The binder covers a patch of short strands and loops on a gamma carbonic anhydrase family protein from Candidatus Marinimicrobia. Leucine, isoleucine, proline and tryptophan side chains offer nonpolar surface there, among acidic residues and long arginines.

The target sequence is: MIIRPYQGKTPKIHPTAWIAENAVIIGDVEIGPRVNIWYNVVIRGDLNRIVIGAETNVQDGVIIHVESEDGPCLIGKRVTVGHAAIVHGCRVGDHALIGMGATVLSWADLGAGCLIAGNALIKEREIVPARTLWAGVPAKQRGEVNDEMFSRMSEGCDHYLHLADEYQRQDS

The starting binder, an antibody Fv, is: VH: EVQLVQSGGGLVKPGGSLRLSCAASGITLSDYPTSWVRQAPGKGLEWVSVILVSGFTDYADSVKGRFTISRDNSKNTLYLQMNSLRAEDTAVYYCARGLTEDNTPHGFEYWGQGTLVTVSS VL: DIQMTQSPSSLSASVGDRVTITCRASQSIKKYANWYQQKPGKAPKLLIYAASNLHSGVPSRFSGSGSETEFTLTISSLHPDDFATYYCQQDYGFFGTTFGQGTKVEIK

Here is the predicted structure of the unmutated complex.
Amino acid sequence: MIIRPYQGKTPKIHPTAWIAENAVIIGDVEIGPRVNIWYNVVIRGDLNRIVIGAETNVQDGVIIHVESEDGPCLIGKRVTVGHAAIVHGCRVGDHALIGMGATVLSWADLGAGCLIAGNALIKEREIVPARTLWAGVPAKQRGEVNDEMFSRMSEGCDHYLHLADEYQRQDS
Amino acid sequence: EVQLVQSGGGLVKPGGSLRLSCAASGITLSDYPTSWVRQAPGKGLEWVSVILVSGFTDYADSVKGRFTISRDNSKNTLYLQMNSLRAEDTAVYYCARGLTEDNTPHGFEYWGQGTLVTVSS
Amino acid sequence: DIQMTQSPSSLSASVGDRVTITCRASQSIKKYANWYQQKPGKAPKLLIYAASNLHSGVPSRFSGSGSETEFTLTISSLHPDDFATYYCQQDYGFFGTTFGQGTKVEIK
């Protein structure tokens, strides 16, 4: 893995986090307990800060970046960031799922437990209410996240925690 | 019609605690960023705290670590828990929010009526 | 922190006067400055948002201009109802906001 400071700020990574060997993490980045960061992920907190809450999984090829002018990227606990998603200068509430290939643009505010469908585009400054399902380009609300869907999202998060434990055992 | 009705103020000694409430009608608070703004007697407006739709919060440096903003979605109510109160926290406290469906800045369109908090020996 | 500095802190004027209040930001806030009117014992009232947009129900004698770091509120012809304290505010940020210190407009 590549861990690089930028302008005197070094990534702060909780000891229980698991990070794939070819992930890139730069600058003002805080990574919480049991966060798992997969292959070819780039997290670049150079122009502003990035915070990733506990037990969040950041899947292969995800790009996380920021806006210089008051655009930190803040990601809550137990969030799933699907393969190749782009998460840029926005806020992502706890338990959200960002589908593979989705793009979340600057200053968006995603409510807890929301589901962003694969390849969806969340526009700059969009507000996504809690427990809502959004899809399309540009994304629009298509439904709500019921308890069964929420439970499956939680199981997916647990799956990645177990998978990270397996990878960590192989590394030791 | 949108209304923000405040309660919970009063007189308290330094070091004490109070919880302010802001009950909303005509809107769903969890769909919008919502703030507390205060005004000391004879002074200007000072932003205190915000809670975002995502649930992330932020605070003015003067209250960080002592005040906690929260939201109860089932009661459509915003709270400000104030601990370790100081004389300089004496002010009228307002809850306030904008009325946009996105984060495009539009200022605070709606305000509660204000609640006086007095911190005095 | 983005500081907002208003000028003047107070002024005396007569009904019918043109009044101009200026607000400076410590860094660029693009167009994201707002203006409020506040009367004693009342909550602030939004007048202008995003530098120049008149909020619904606000009389057309109020106008705003500016961008980046310098912003102006103008009252083209003062009415008796306009004697109040005026505040600018930046809400450019993802978080928090800051207000100017206020400008009191008094009867001459």

Numbering is sequential along each chain. Binder residues are labelled heavy-chain or light-chain, and unlabelled residues belong to the target. All structures and binding changes described here are computed predictions, not observations.

At the start, CDR-H2 lies against L74, I75, R91 and D109, CDR-H3 meets R125 and I127, and CDR-L3 covers E69, D70 and P72. Each round edits the working design, the best so far, and is judged against it.

Round 1 pairs heavy-chain F56G with light-chain S28E. The phenylalanine rests on L74, I75 and R91, while the serine grazes E69. The pair is computed to be strongly unfavorable, and no reliable binding pose emerges. Losing the ring's nonpolar contact is a plausible cause, though the added charge near E69 may contribute.

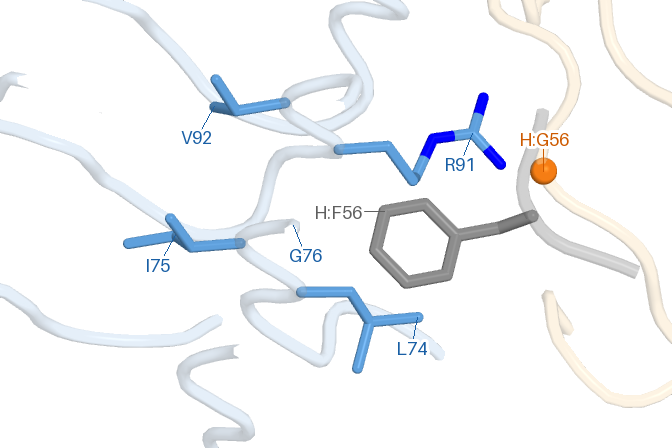
Heavy-chain F56G is overlaid on the earlier pose near L74, I75 and R91, with the old side chain gray, the new residue orange and the target blue. The close-ups each come from a single predicted structure, whose polar contacts are dashed; a bond that most other predictions lack is treated as absent in the text.

Round 2 combines heavy-chain V53R/P105Y with light-chain F95G. The valine touches D109 and I127 and hydrogen-bonds to D109 through its backbone; the proline meets R125, and the phenylalanine P72 and L74. The result is computed to be highly unfavorable, with the binder's placement uncertain. Crowding or lost aromatic packing could be responsible.

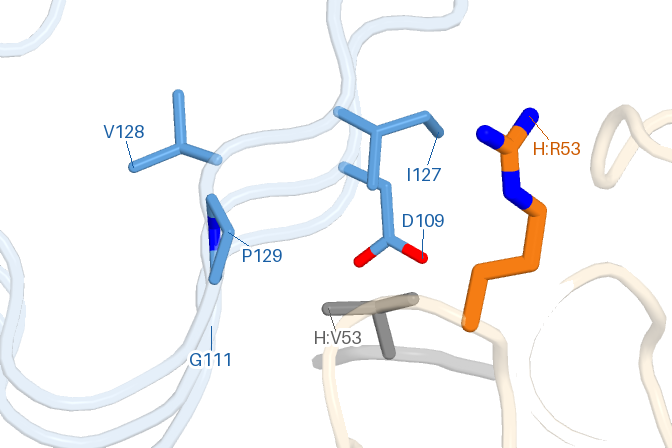
Heavy-chain V53R is shown with D109, I127 and P129.

Round 3 makes heavy-chain D31N/F56R and light-chain G93L. The aspartate skims I127 and P129, the ring covers L74, I75 and R91, and the glycine just reaches D70. This is computed to be strongly unfavorable and yields no dependable pose. An arginine beside R91 may be repelled.

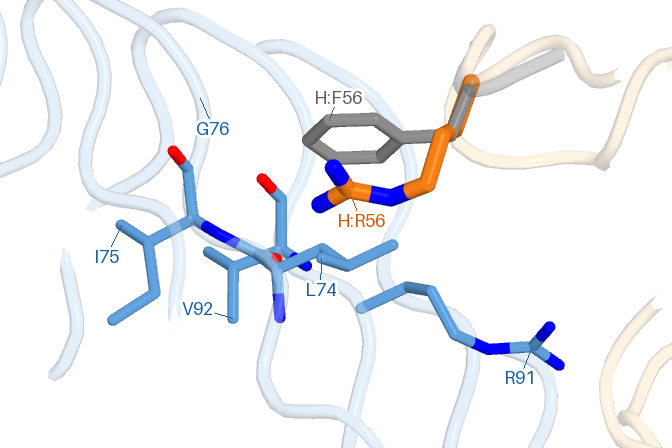
Heavy-chain F56R is overlaid on the earlier pose beside L74, I75 and R91.

Round 4, heavy-chain V53F/F56L/D102S, replaces the valine on D109 and I127, the same ring, and an aspartate in faint contact with R125, E126 and I127. The combination is computed to be very unfavorable. Without a trustworthy structure, disturbed CDR-H2 packing is only a guess.

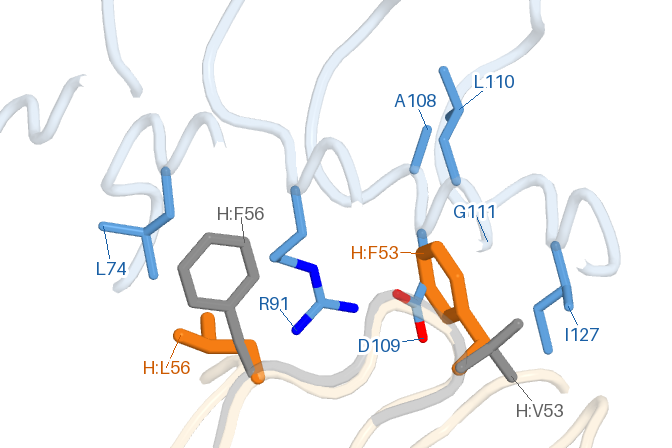
Heavy-chain V53F/F56L is overlaid on the earlier pose near L74, R91, D109 and I127.

Round 5 joins heavy-chain N103H to light-chain Y92K. The asparagine hydrogen-bonds to the backbones of W107 and R125 and lies against I127; the tyrosine rests on E69. The pair is computed to be favorable and enters the working design. The histidine keeps a backbone bond to R125 and adds a hydrogen bond to E126, while the lysine makes its own backbone bond to R125. These gains may outweigh the bonds lost, including that from light-chain Q27 to E69.

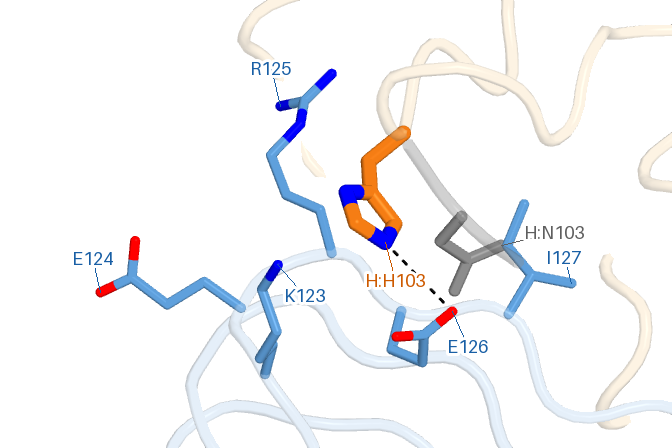
Heavy-chain N103H appears with R125, E126 and I127, the old binder overlaid on the new pose.

Round 6 tries heavy-chain V53A/F56Y/L99M. The valine now sits on I127 and P129, the phenylalanine still covers L74, I75 and R91, and the leucine brushes I127. Though conservative, the edits are computed to be strongly unfavorable, leaving no credible pose. CDR-H2 may fit too closely to tolerate a small cavity or an extra hydroxyl.

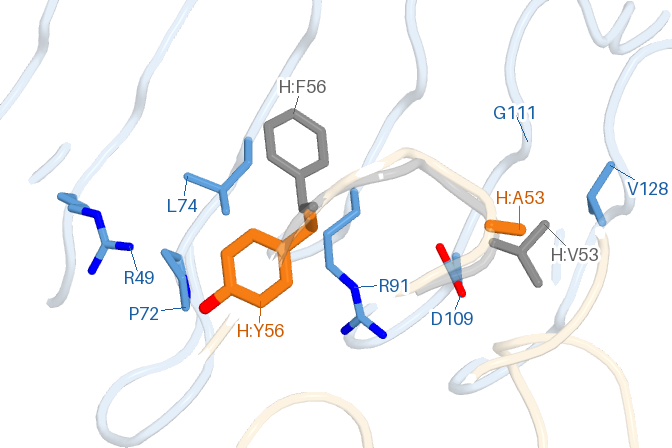
Heavy-chain V53A/F56Y is overlaid on the earlier pose near L74, R91 and D109.

Round 7 introduces heavy-chain S54Y/T100V/H103M. The serine touches R91 and hydrogen-bonds to D109 through both side chain and backbone, the threonine meets I127, and the histidine engages R125 and E126. The set is computed to be highly unfavorable, with no settled placement. Tyrosine may be too large for the serine's space.

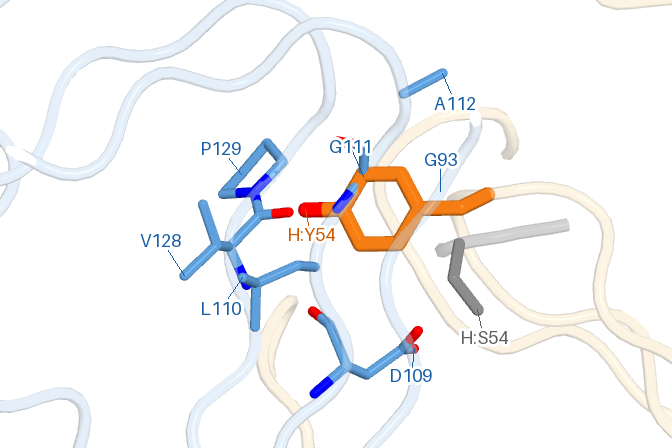
Heavy-chain S54Y is overlaid on the earlier pose near G93, D109 and G111.

Round 8 couples heavy-chain S54V with light-chain Q27V, replacing that serine and a glutamine now only grazing E69. It is computed to be very unfavorable, and the pose is unresolved. Valine both removes a hydroxyl and branches close to the backbone; either could matter.

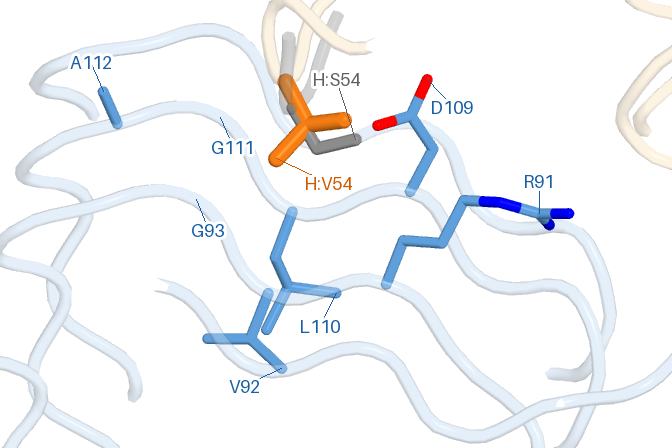
Heavy-chain S54V is shown with R91, G93 and D109.

Round 9 tests heavy-chain V53W, at the contact with I127 and P129, and light-chain Q27R, at the fringe of E69. Together they are computed to be strongly unfavorable. No reliable complex results, but the bulky indole seems the likelier cause, since it replaces the more closely packed residue.

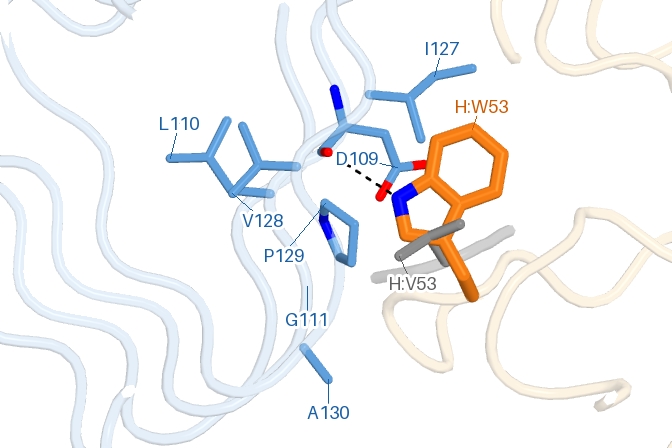
Heavy-chain V53W is shown with D109, I127 and P129.

Round 10, heavy-chain S54A/H103S, changes the side chains that hydrogen-bond to D109 and E126. It is computed to be about neutral, so the working design stays. Alanine keeps the R91 contact and the backbone bond to D109, and the new serine gives up E126 but bonds to the backbone of R125. The hydroxyl of heavy-chain S54 thus looks dispensable, unless the other edit compensates.

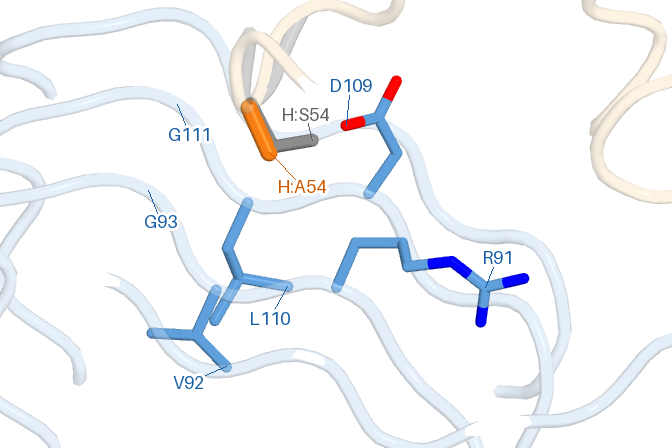
Heavy-chain S54A is shown with R91, G93 and D109.

Round 11 applies heavy-chain V53I/S54R/F56I to residues that together cover L74, I75, R91, D109, I127 and P129. The change is computed to be highly unfavorable and gives no convincing pose. Arginine may be too large and too positive beside R91, although either isoleucine could also fit poorly.

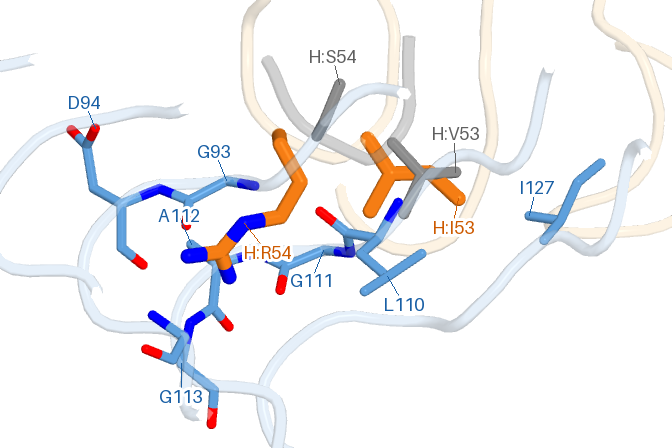
Heavy-chain V53I/S54R is overlaid on the earlier pose near G93, G111 and I127.

Round 12 makes heavy-chain S54T/P105F. The serine bonds to D109, and the proline lightly touches R125 and I127. This pair is computed to be strongly unfavorable, with the binding geometry undetermined. Threonine retains a hydroxyl, so its extra methyl, or the replacement of a loop-stiffening proline, is the likelier problem.

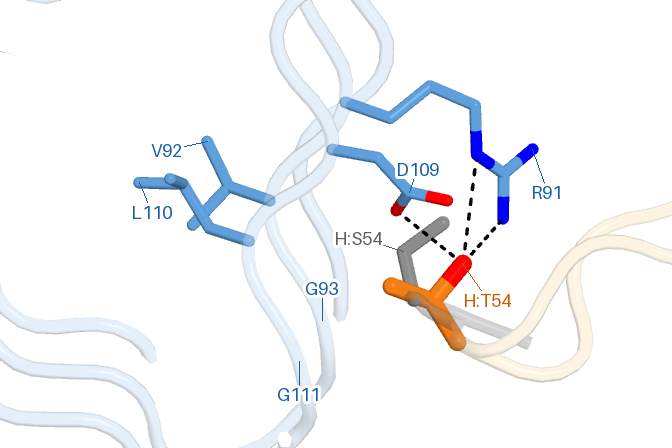
Heavy-chain S54T is shown with R91, G93 and D109.

Round 13 brings heavy-chain D58F/T104D. The aspartate lies near the likewise negative D70, and the threonine skims R125. The edits are computed to be strongly favorable, and both are kept. Phenylalanine settles against P72, L74 and R91, while the new aspartate forms a salt bridge with R125. Heavy-chain H103 leaves R125 for W134 and the backbone of I127, and light-chain F94 loses its backbone bond to D70. Relieved repulsion, added packing and charge pairing probably share the credit.

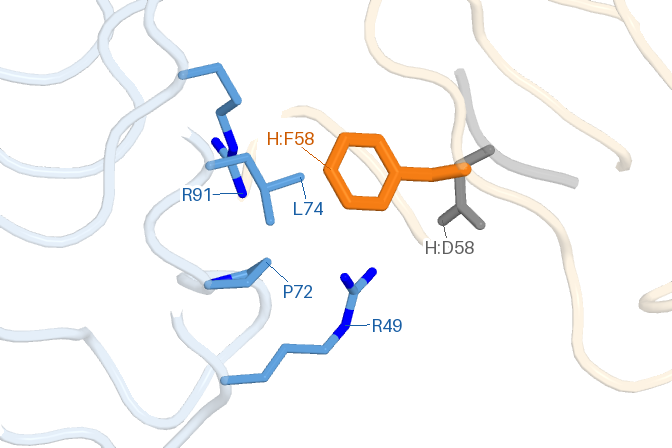
Heavy-chain D58F is shown with P72, L74 and R91.

Round 14 combines heavy-chain D31N with light-chain G93T/F95T. The aspartate grazes I127 and P129, the glycine lies loosely by E69, D70, R91 and W107, and the phenylalanine rests on D70, P72 and R91. The set is computed to be favorable and is carried forward. Light-chain T93 nestles against E69, D70 and W107 and hydrogen-bonds to D70, whereas the other new residues make only slight contact. Filling the space beside the glycine plausibly outweighs losing the ring, though no edit is tested alone.

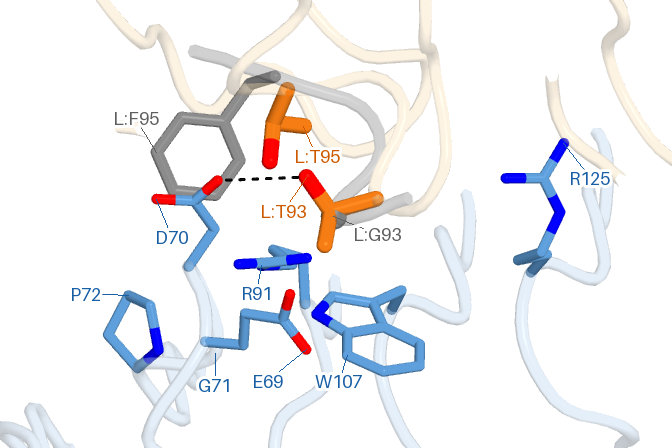
Light-chain G93T/F95T is shown with E69, D70, R91 and W107.

Round 15, light-chain F94Y/G96K, alters a ring lying on W107, R125 and I127 and a glycine at the edge of D70. Binding is computed to be essentially unchanged, and neither edit is kept. Tyrosine preserves the packing and bonds to the backbone of W107, and lysine touches D70. The contacts do not explain why these additions bring no gain.

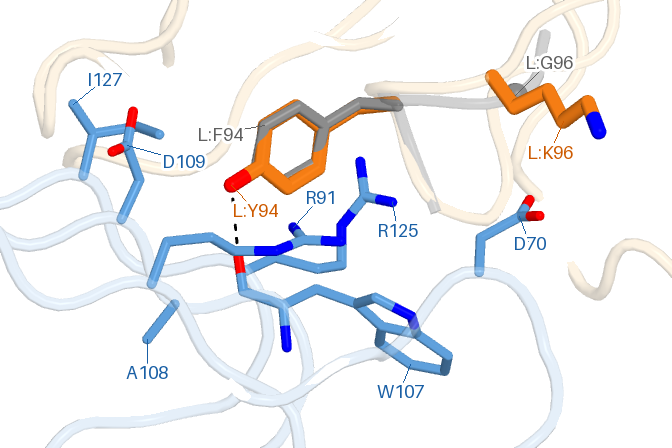
Light-chain F94Y/G96K is shown with D70, W107, R125 and I127.

Round 16 pairs heavy-chain F58S with light-chain K92W. The ring covers P72 and R91; the lysine has a salt bridge to E69 and a backbone bond to R125. The outcome is computed to be strongly unfavorable. Serine makes no lasting contact, and tryptophan leans on W107 and R125, keeping the backbone bond but abandoning E69. The binder shifts, and heavy-chain D104 loses its salt bridge. The indole's packing apparently cannot replace the lost ring and charge pairs.

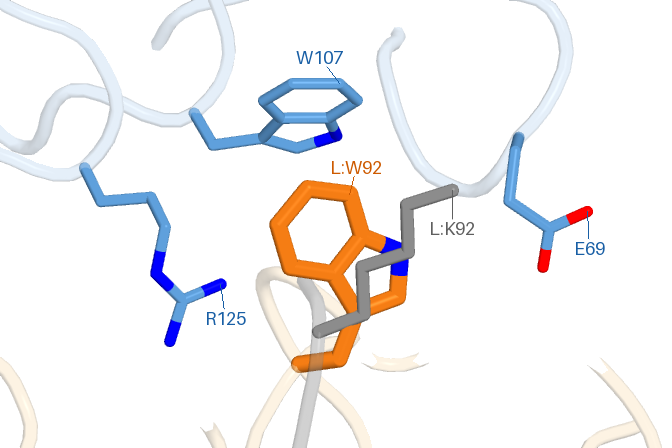
Light-chain K92W is shown with E69, W107 and R125.

The best design is that of round 14, carrying heavy-chain D31N/D58F/N103H/T104D and light-chain Y92K/G93T/F95T. It is computed to be far more favorable than the start, with a confidently predicted interface.

Its sequence is: VH: EVQLVQSGGGLVKPGGSLRLSCAASGITLSNYPTSWVRQAPGKGLEWVSVILVSGFTFYADSVKGRFTISRDNSKNTLYLQMNSLRAEDTAVYYCARGLTEDHDPHGFEYWGQGTLVTVSS VL: DIQMTQSPSSLSASVGDRVTITCRASQSIKKYANWYQQKPGKAPKLLIYAASNLHSGVPSRFSGSGSETEFTLTISSLHPDDFATYYCQQDKTFTGTTFGQGTKVEIK

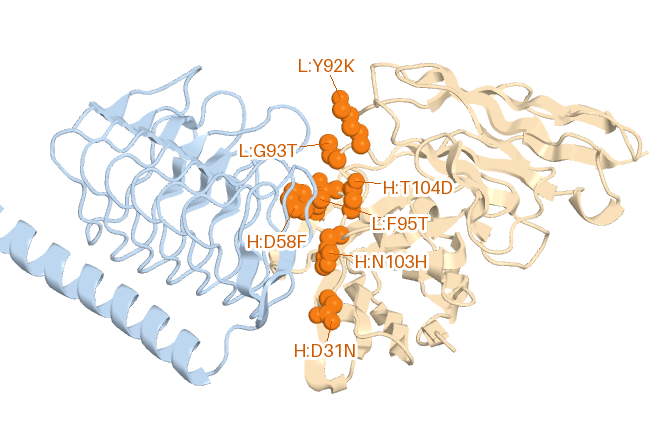
The final complex has the target in pale blue, the binder in pale orange and the changed side chains as orange spheres.

Against this target, the predictions favor a closely fitted CDR-H2: heavy-chain V53 against D109, I127 and P129, a small serine or alanine at heavy-chain 54, and phenylalanines at heavy-chain 56 and 58 over P72, L74, I75 and R91. Around that core they favor complementary charges, with heavy-chain D104 facing R125 and light-chain K92 facing E69; the unedited heavy-chain D102 and light-chain K30 likewise pair with K140 and E124. Light-chain T93 supplies a small polar partner for D70, and an aromatic ring at light-chain 94 covers W107, R125 and I127. Heavy-chain 103 appears to suit a hydrogen-bonding side chain such as histidine or serine.

The predictions argue against an acid at heavy-chain 58, branched or bulky residues at heavy-chain 54, and every replacement tried for heavy-chain V53, F56 and P105. Because edits always come in combination, these preferences are inferred from patterns and modelled contacts.